# Designing a minibinder against a MaoC-like domain-containing protein

The target is a MaoC-like domain-containing protein from Bacillaceae.

Target sequence: MCVRISRTLTITEEKIKQYAFLSGDFNQIHLDQKEAERYKFKEPIAHGMLTMGLTLEIASSFTEKGMRISTYEMQFIKPIFQNDLIYIVAKKKKQDYGSIYLEITGRKQNELVVRGELALERLSSIHFNNATKESGM

Starting binder: VLRFRRARVEIEAEDDGPPLADAIVLRVDGRLVVFARSFDAPQTVRVTVRDDDDDDDDEEVTAPLPANTVRIFAAQ

Predicted complex (target, then binder):
């Protein structure tokens, strides 16, 4: 059983546009250079929800048949710009009979940009979860 | 901090076998976006999202997934 997995992730402009179209989240801070600059970012930033979704592939290395996502929480520490190369590390923190708990970190040039906690549980169904979008706090 | 909890999502395999995939469903401005993740085998799954406040439609997405893959789908 793996204790730690690392992967690279690039959130391309194509993925950002695809997510905007699919989600309906066309906030221009993600799509327009001038709007990003108005908020003092050098480039458009990736949607937080897109970042969370794309990190799920790493979790598949820890899942067993019948494991489902129970909770997923992510802290957005620094902005991720389009085409940034992010090194994602998923580390198993704890496992008991019905649950696996993972810590997920993402780094850009050795600076921490995201940190998340993912719980997987043995469940027969998957529940929809309402996420609070946007951090900035 | 962005926090996600699963609620009111059902996954069924197209072939009526056990589901070999998982999904996160996110609502943004009334629109549903499904991030579906397959395990170590390919499978097409149906992801059903139920809305307690609107019983006219359950929203459903058919998600063909290669093994070990995350794909993004829009629910209509």
């Amino acid at each position: 059983m793996c204790v730690r997995i690392s992967r690279t992730l690039t959130i391309t402009e194509e993925k950002i546009k695809q997510y905007a179209f699919l989600s309906g989240d066309f906030n221009q801070i993600h799509l327009d250079q001038k709007e990003a600059e108005r908020y003092k970012f050098k480039e458009p930033i990736a949607h937080g929800m897109l970042t969370m979704g794309l990190t799920l592939e790493i979790a598949s290395s820890f899942t067993e048949k019948g494991m489902r996502i129970s909770t997923y929480e992510m802290q957005f520490i620094k902005p991720i710009f389009q085409n940034d190369l992010i090194y994602i590390v998923a580390k198993k923190k704890k496992q008991d009979y019905g649950s696996i708990y993972l810590e997920i970190t993402g780094r850009k040039q050795n600076e921490l940009v995201v940190r998340g906690e993912l719980a997987l549980e043995r469940l027969s169904s998957i529940h929809f979860n309402n996420a609070t979008k946007e951090s900035g706090m | 901090v962005l926090r996600f909890r699963r609620a009111r999502v059902e996954i069924e395999a197209e072939d009526d076998g056990p589901p070999l995939a998982d999904a996160i469903v996110l609502r943004v401005d009334g629109r549903l976006v499904v991030f579906a993740r397959s395990f170590d085998a390919p499978q097409t799954v149906r992801v059903t999202v139920r809305d307690d406040d609107d019983d006219d439609d359950d929203e459903e997405v058919t998600a063909p997934l290669p093994a070990n893959t995350v794909r993004i789908f829009a629910a209509q």

Every structure and binding effect described here is a computer prediction, not a measurement.

## The binder's strands and loops

Round 1 changes Arg5 to Ser and Arg6 to Trp in strand 1, and loop residue Ala21 to Pro. The predicted effect is negative. Neither the starting binder nor this variant is placed reliably on the target, so contacts cannot explain the difference. The starting binder remains the parent, the design on which new substitutions are made until a variant outranks it.

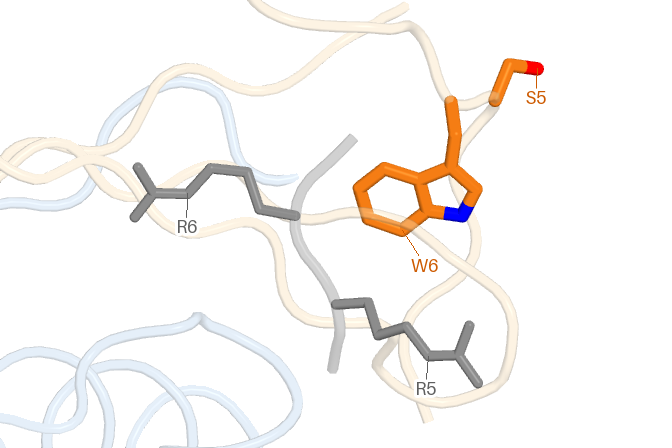
Arg5 to Ser and Arg6 to Trp, with old side chains gray and new ones orange; target residues, blue in other close-ups, are too distant to draw. Here and below, any dashes link polar atoms that lie close in one sampled model; the text follows the consensus of the predictions, so the two can differ.

In round 2, Ile72 to Val and Phe73 to Met in strand 7 are predicted to be harmful. Both keep the side chain hydrophobic while reducing its size, and there is still no dependable interface to interpret.

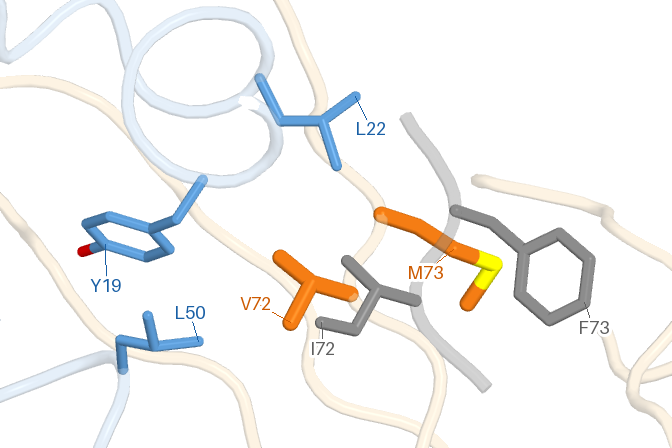
Ile72 to Val and Phe73 to Met, with target Tyr19, Leu22 and Leu50.

Round 3 pairs Arg8 to Gln in a loop with Ala23 to Val in strand 3. The variant ranks lower, and its placement is again too uncertain to show why.

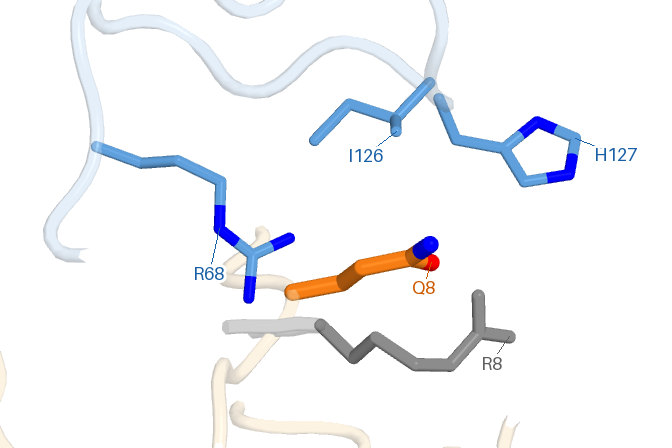
Arg8 to Gln, with target Arg68, Ile126 and His127.

Round 4 combines Leu26 to His in strand 3 with two loop substitutions, Ala7 to Asp and Phe39 to Ala. The predicted effect is strongly positive, and this becomes the parent. The binder now has a well-defined position, with His26 lying against target Tyr19 and Met49 and hydrogen bonding to the tyrosine. Histidine offers both a flat ring and polar atoms, which leucine lacks. Asp7 and Ala39 make no lasting target contact, so His26 is the likeliest contributor, although it is not tested alone.

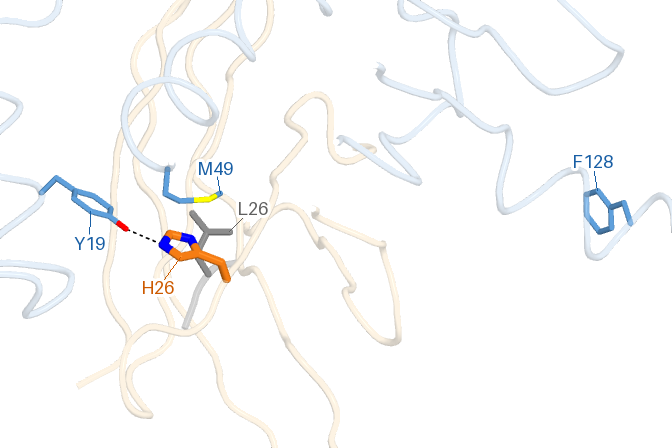
Leu26 to His, with target Tyr19, Met49 and Phe128.

## The target's strand edge and neighboring helices

Round 5 makes Phe4 to Tyr in strand 1, with Val1 to Gln and Pro19 to Asn in loops. It ranks far lower. In the parent, Val1 touches target Gln75, while Phe4 shares a backbone hydrogen bond with target Tyr72 and rests against Ile69, Thr71 and Tyr72 of that strand. The variant has no reliable placement. An added hydroxyl may be hard to accommodate at position 4, but the other substitutions could matter too.

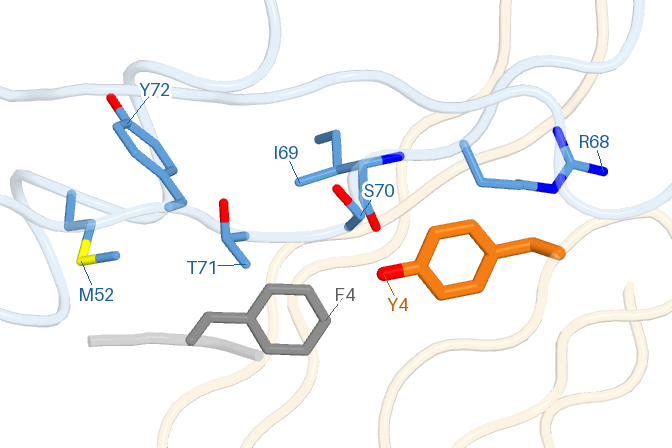
Phe4 to Tyr, with target Met52, Ile69, Thr71 and Tyr72.

In round 6, Ala21 to Gly and strand 3's Ile24 to Met are predicted to be very harmful. Position 21 keeps its backbone hydrogen bond to target Arg68. Ile24 contacts target Met49, Leu56 and Ile69, whereas Met24 contacts target Met52 and Leu56. A branched side chain may fill this hydrophobic site better, and glycine may also loosen the loop.

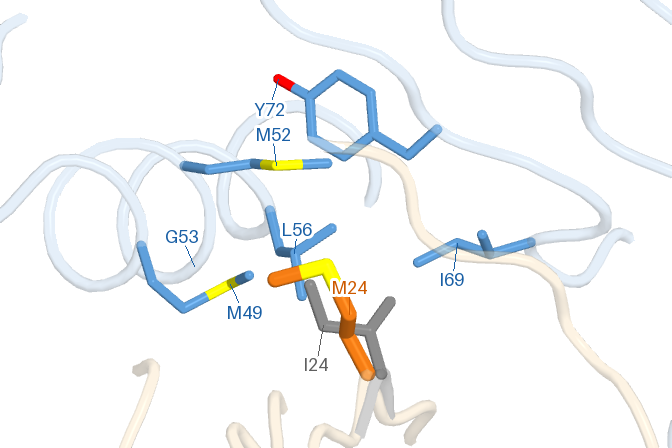
Ile24 to Met, with target Met49, Met52, Leu56 and Ile69.

Round 7 tries Ala21 to Lys and, in strand 4, Arg31 to Glu. The predicted effect is strongly negative, and the binder's position becomes uncertain. Arg31 donates hydrogen bonds to the backbone of target Phe21 and Leu22, near a helix end. Glutamate cannot donate to those carbonyls, a plausible cause, though Lys21 may contribute.

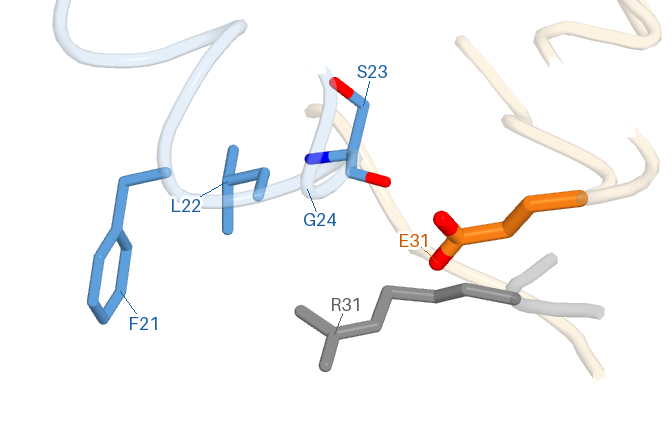
Arg31 to Glu, with target Phe21, Leu22, Ser23 and Gly24.

Round 8 reverses two earlier substitutions, taking Asp7 to Ala and His26 to Leu. The variant ranks far below the parent. It loses its defined placement, and leucine cannot hydrogen bond to target Tyr19. Only Ala39 now differs from the start, so that substitution alone does not account for the gain in round 4.

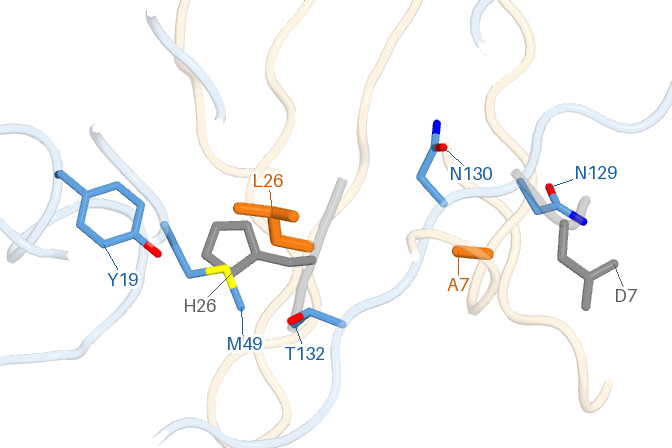
His26 to Leu and Asp7 to Ala, with target Tyr19, Met49, Asn129, Asn130 and Thr132.

Arg3 to Ile in strand 1 and Asp22 to Tyr in strand 3 make up round 9, which is predicted to be very harmful. The parent's Arg3 forms a salt bridge with target Glu73, and its Asp22 lies against target Arg68 while hydrogen bonding to the backbone of target Ile69. No dependable complex remains, perhaps because two charges that complement this strand are removed at once.

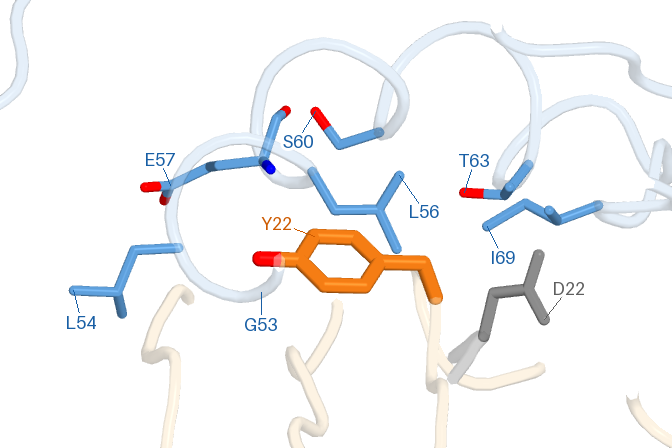
Asp22 to Tyr, with target Leu56, Ser60, Thr63 and Ile69.

Round 10 changes Ile11 to Ala in strand 2 and His26 to Asn, and ranks far lower. The binder no longer settles in one place. Asparagine can hydrogen bond but lacks the ring that covers target Tyr19 and Met49, so polarity alone may be insufficient. Ile11 only grazes target Arg68, yet shortening it could disturb the binder's own fold.

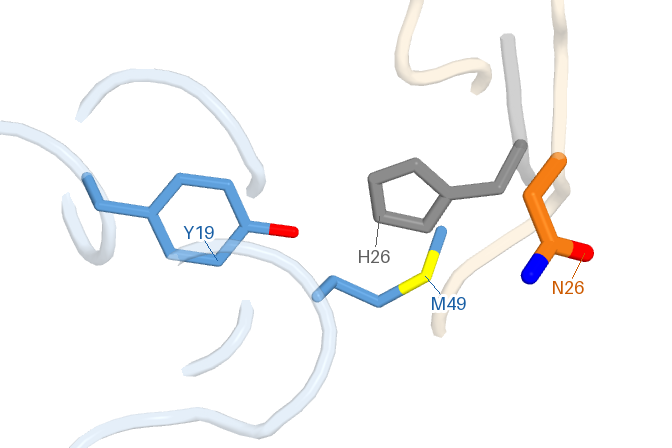
His26 to Asn, with target Tyr19 and Met49.

## The target's helical face and adjoining loop

Round 11 joins Asp16 to Gly, in a loop, with Ala23 to Val. The pair is predicted to be helpful and is carried forward as the new parent. Position 16 has no persistent target contact before or after, and Val23 just reaches target Leu56. Elsewhere, Ile24 gains contact with target Tyr72, while Arg31 loses its bond to target Phe21. These small shifts do not clearly explain the gain. Valine generally favors strands, but it also appears in the lower-ranked round 3, so any benefit may depend on context.

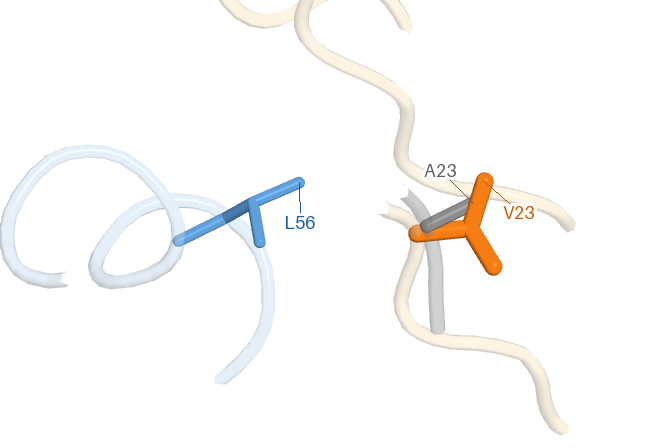
Ala23 to Val, with target Leu56.

Round 12 introduces Asp22 to Asn, Ile72 to Asp and, in strand 4, Arg37 to Ile. The predicted effect is strongly negative, leaving no reliable placement. In the parent, Arg37 lies along target Leu56, Glu57 and Ser60, and Ile72 meets target Leu22. Putting a charge against that leucine could be costly, as could removing the negative charge beside target Arg68. The three effects cannot be separated.

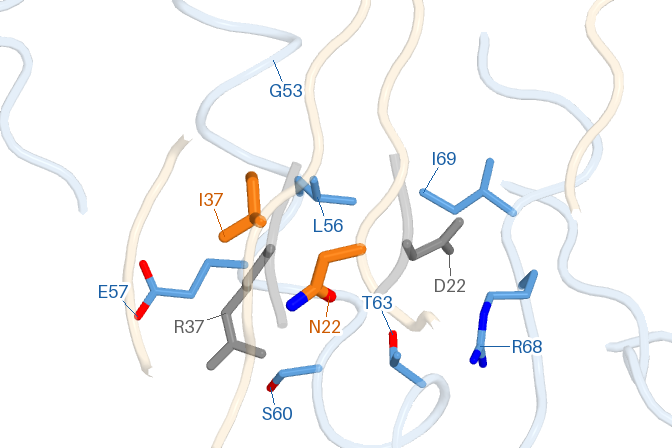
Asp22 to Asn and Arg37 to Ile, with target Leu56, Glu57, Ser60, Arg68 and Ile69.

In round 13, strand 3's Val28 to Met and strand 7's Phe73 to Tyr are predicted to be harmless, but bring no gain, so the parent stays. Position 28 still touches target Ser23, and position 73 still only brushes target Leu22. Both sites appear tolerant.

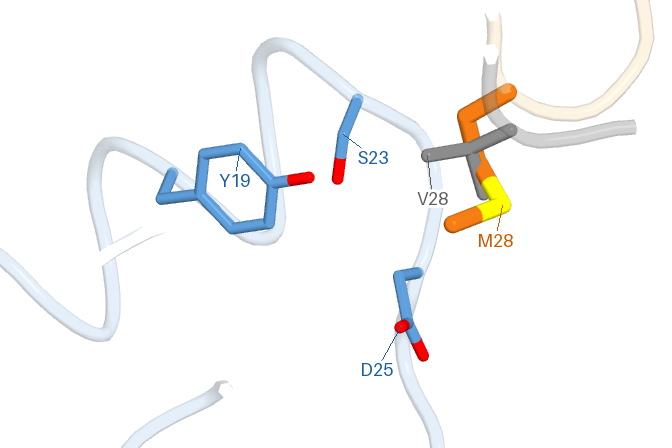
Val28 to Met, with target Tyr19, Ser23 and Asp25.

Round 14 tests Pro19 to Leu, Val28 to Ala and Arg37 to Met. It ranks about level with the parent and is not kept. Leu19 retains a backbone hydrogen bond to target Arg68 and adds packing there. Ala28 still reaches target Ser23, and Met37 covers the same helix residues as arginine, suggesting that position 37 does not need a positive charge.

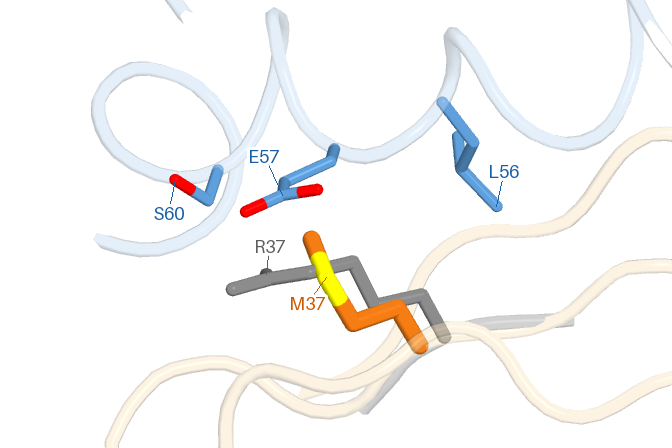
Arg37 to Met, with target Leu56, Glu57 and Ser60.

Round 15 takes Ile24 to Val and, in strand 4, Phe35 to Leu, with a strongly negative predicted effect. The parent's Ile24 sits against target Gly53, Leu56, Ile69 and Tyr72, and its Phe35 against target Tyr19, Met49, Leu50 and Gly53. A glycine in a helix leaves room for a partner's bulky side chains. The smaller pair probably underfills this space, consistent with the variant's uncertain placement.

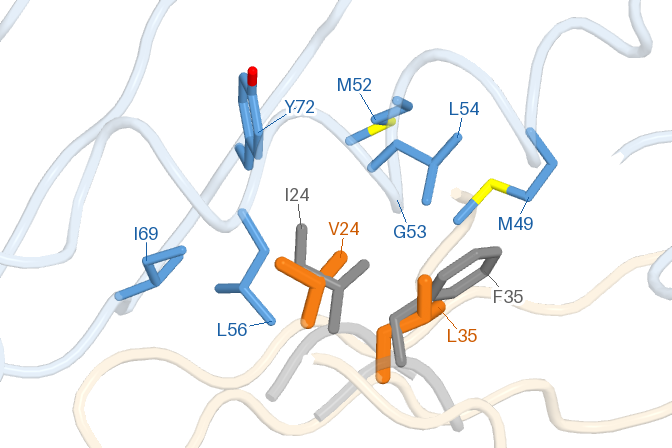
Ile24 to Val and Phe35 to Leu, with target Met49, Gly53, Leu56, Ile69 and Tyr72.

With Arg37 to Asp and Ala39 to Val, round 16 ranks far lower. Position 37 exchanges target Leu56, Glu57 and Ser60 for target Met49, and position 39 loses its light touch on target Thr63 and Glu64. Ile24 also loses contact with target Leu56 and Tyr72. Repulsion between aspartate and target Glu57 may shift the binder, though valine could play a part.

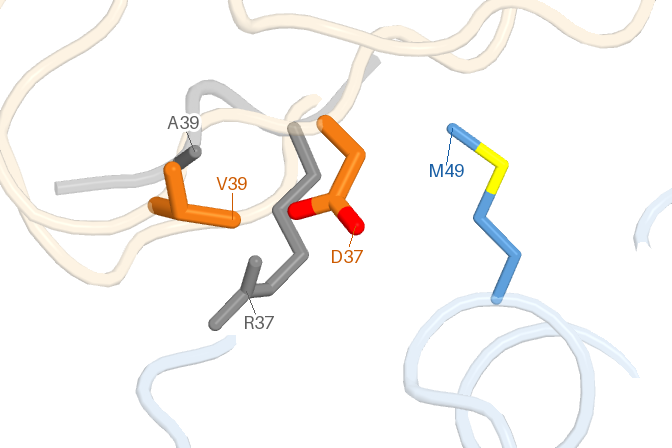
Arg37 to Asp and Ala39 to Val, with target Met49.

Round 17 combines Asp29 to Asn, in a loop, with Arg37 to Met. The variant ranks higher and replaces the parent. Asp29 has no stable target contact, whereas Asn29 hydrogen bonds to the backbone of target Ser23 and Gly24; its amide can donate to carbonyls as a carboxylate cannot. Met37 keeps contact with target Leu56 and Ser60 and trades target Glu57 for Ala59 and Thr63. Because Met37 is also in the neutral round 14, Asn29 is the likelier source of the gain, although the two may cooperate.

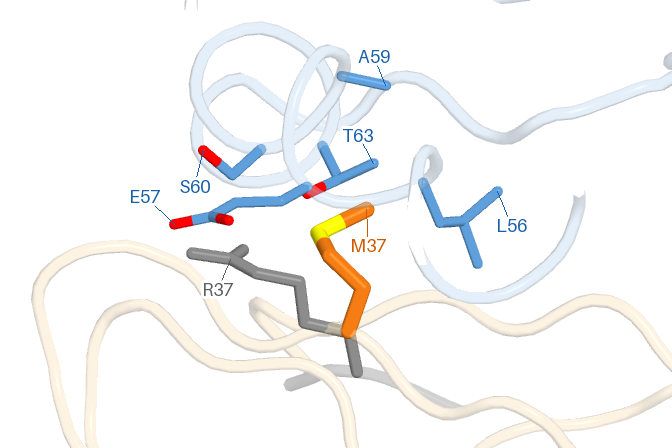
Arg37 to Met, with target Leu56, Glu57, Ala59, Ser60 and Thr63.

## The whole interface

The best design comes from round 17 and ranks far above the start. It carries Ala7 to Asp, Asp16 to Gly, Ala23 to Val, Leu26 to His, Asp29 to Asn, Arg37 to Met and Phe39 to Ala.

Final binder: VLRFRRDRVEIEAEDGGPPLADVIVHRVNGRLVVFAMSADAPQTVRVTVRDDDDDDDDEEVTAPLPANTVRIFAAQ

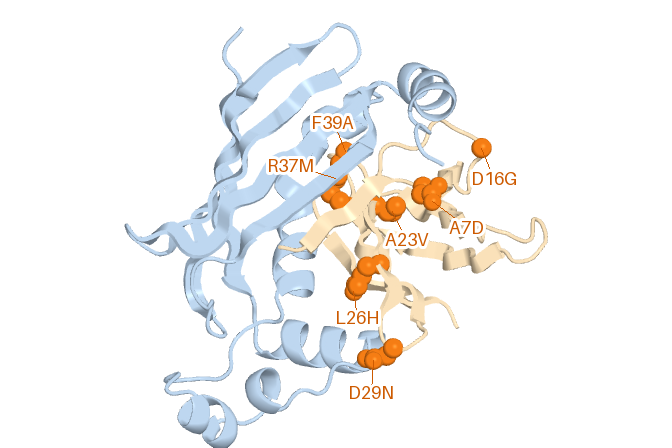
The final complex, with the target pale blue, the binder pale orange and side chains that differ from the start as orange spheres.

The predictions favor a binder that pairs with the target's strand edge and covers the adjacent helices. Binder Leu2, Phe4 and Arg6 make backbone hydrogen bonds to target Met74, Tyr72 and Ser70, flanked by positive Arg3 at target Glu73 and negative Asp22 near target Arg68. Over the helices, the favored binder residues are bulky hydrophobic Ile24 and Phe35, a long side chain at 37, and hydrophobic Ile72. His26 supplies a hydrogen-bonding ring for target Tyr19, while Asn29 and Arg31 offer donors to the target backbone from Phe21 to Gly24.

Binder positions 28 and 73 appear to allow variety. The predictions disfavor acidic residues at 31, 37 and 72, smaller side chains at 24 and 35 together, loss of the charges at 3 and 22, and replacement of Phe4 or His26. Each of these preferences is inferred from substitutions made in combination.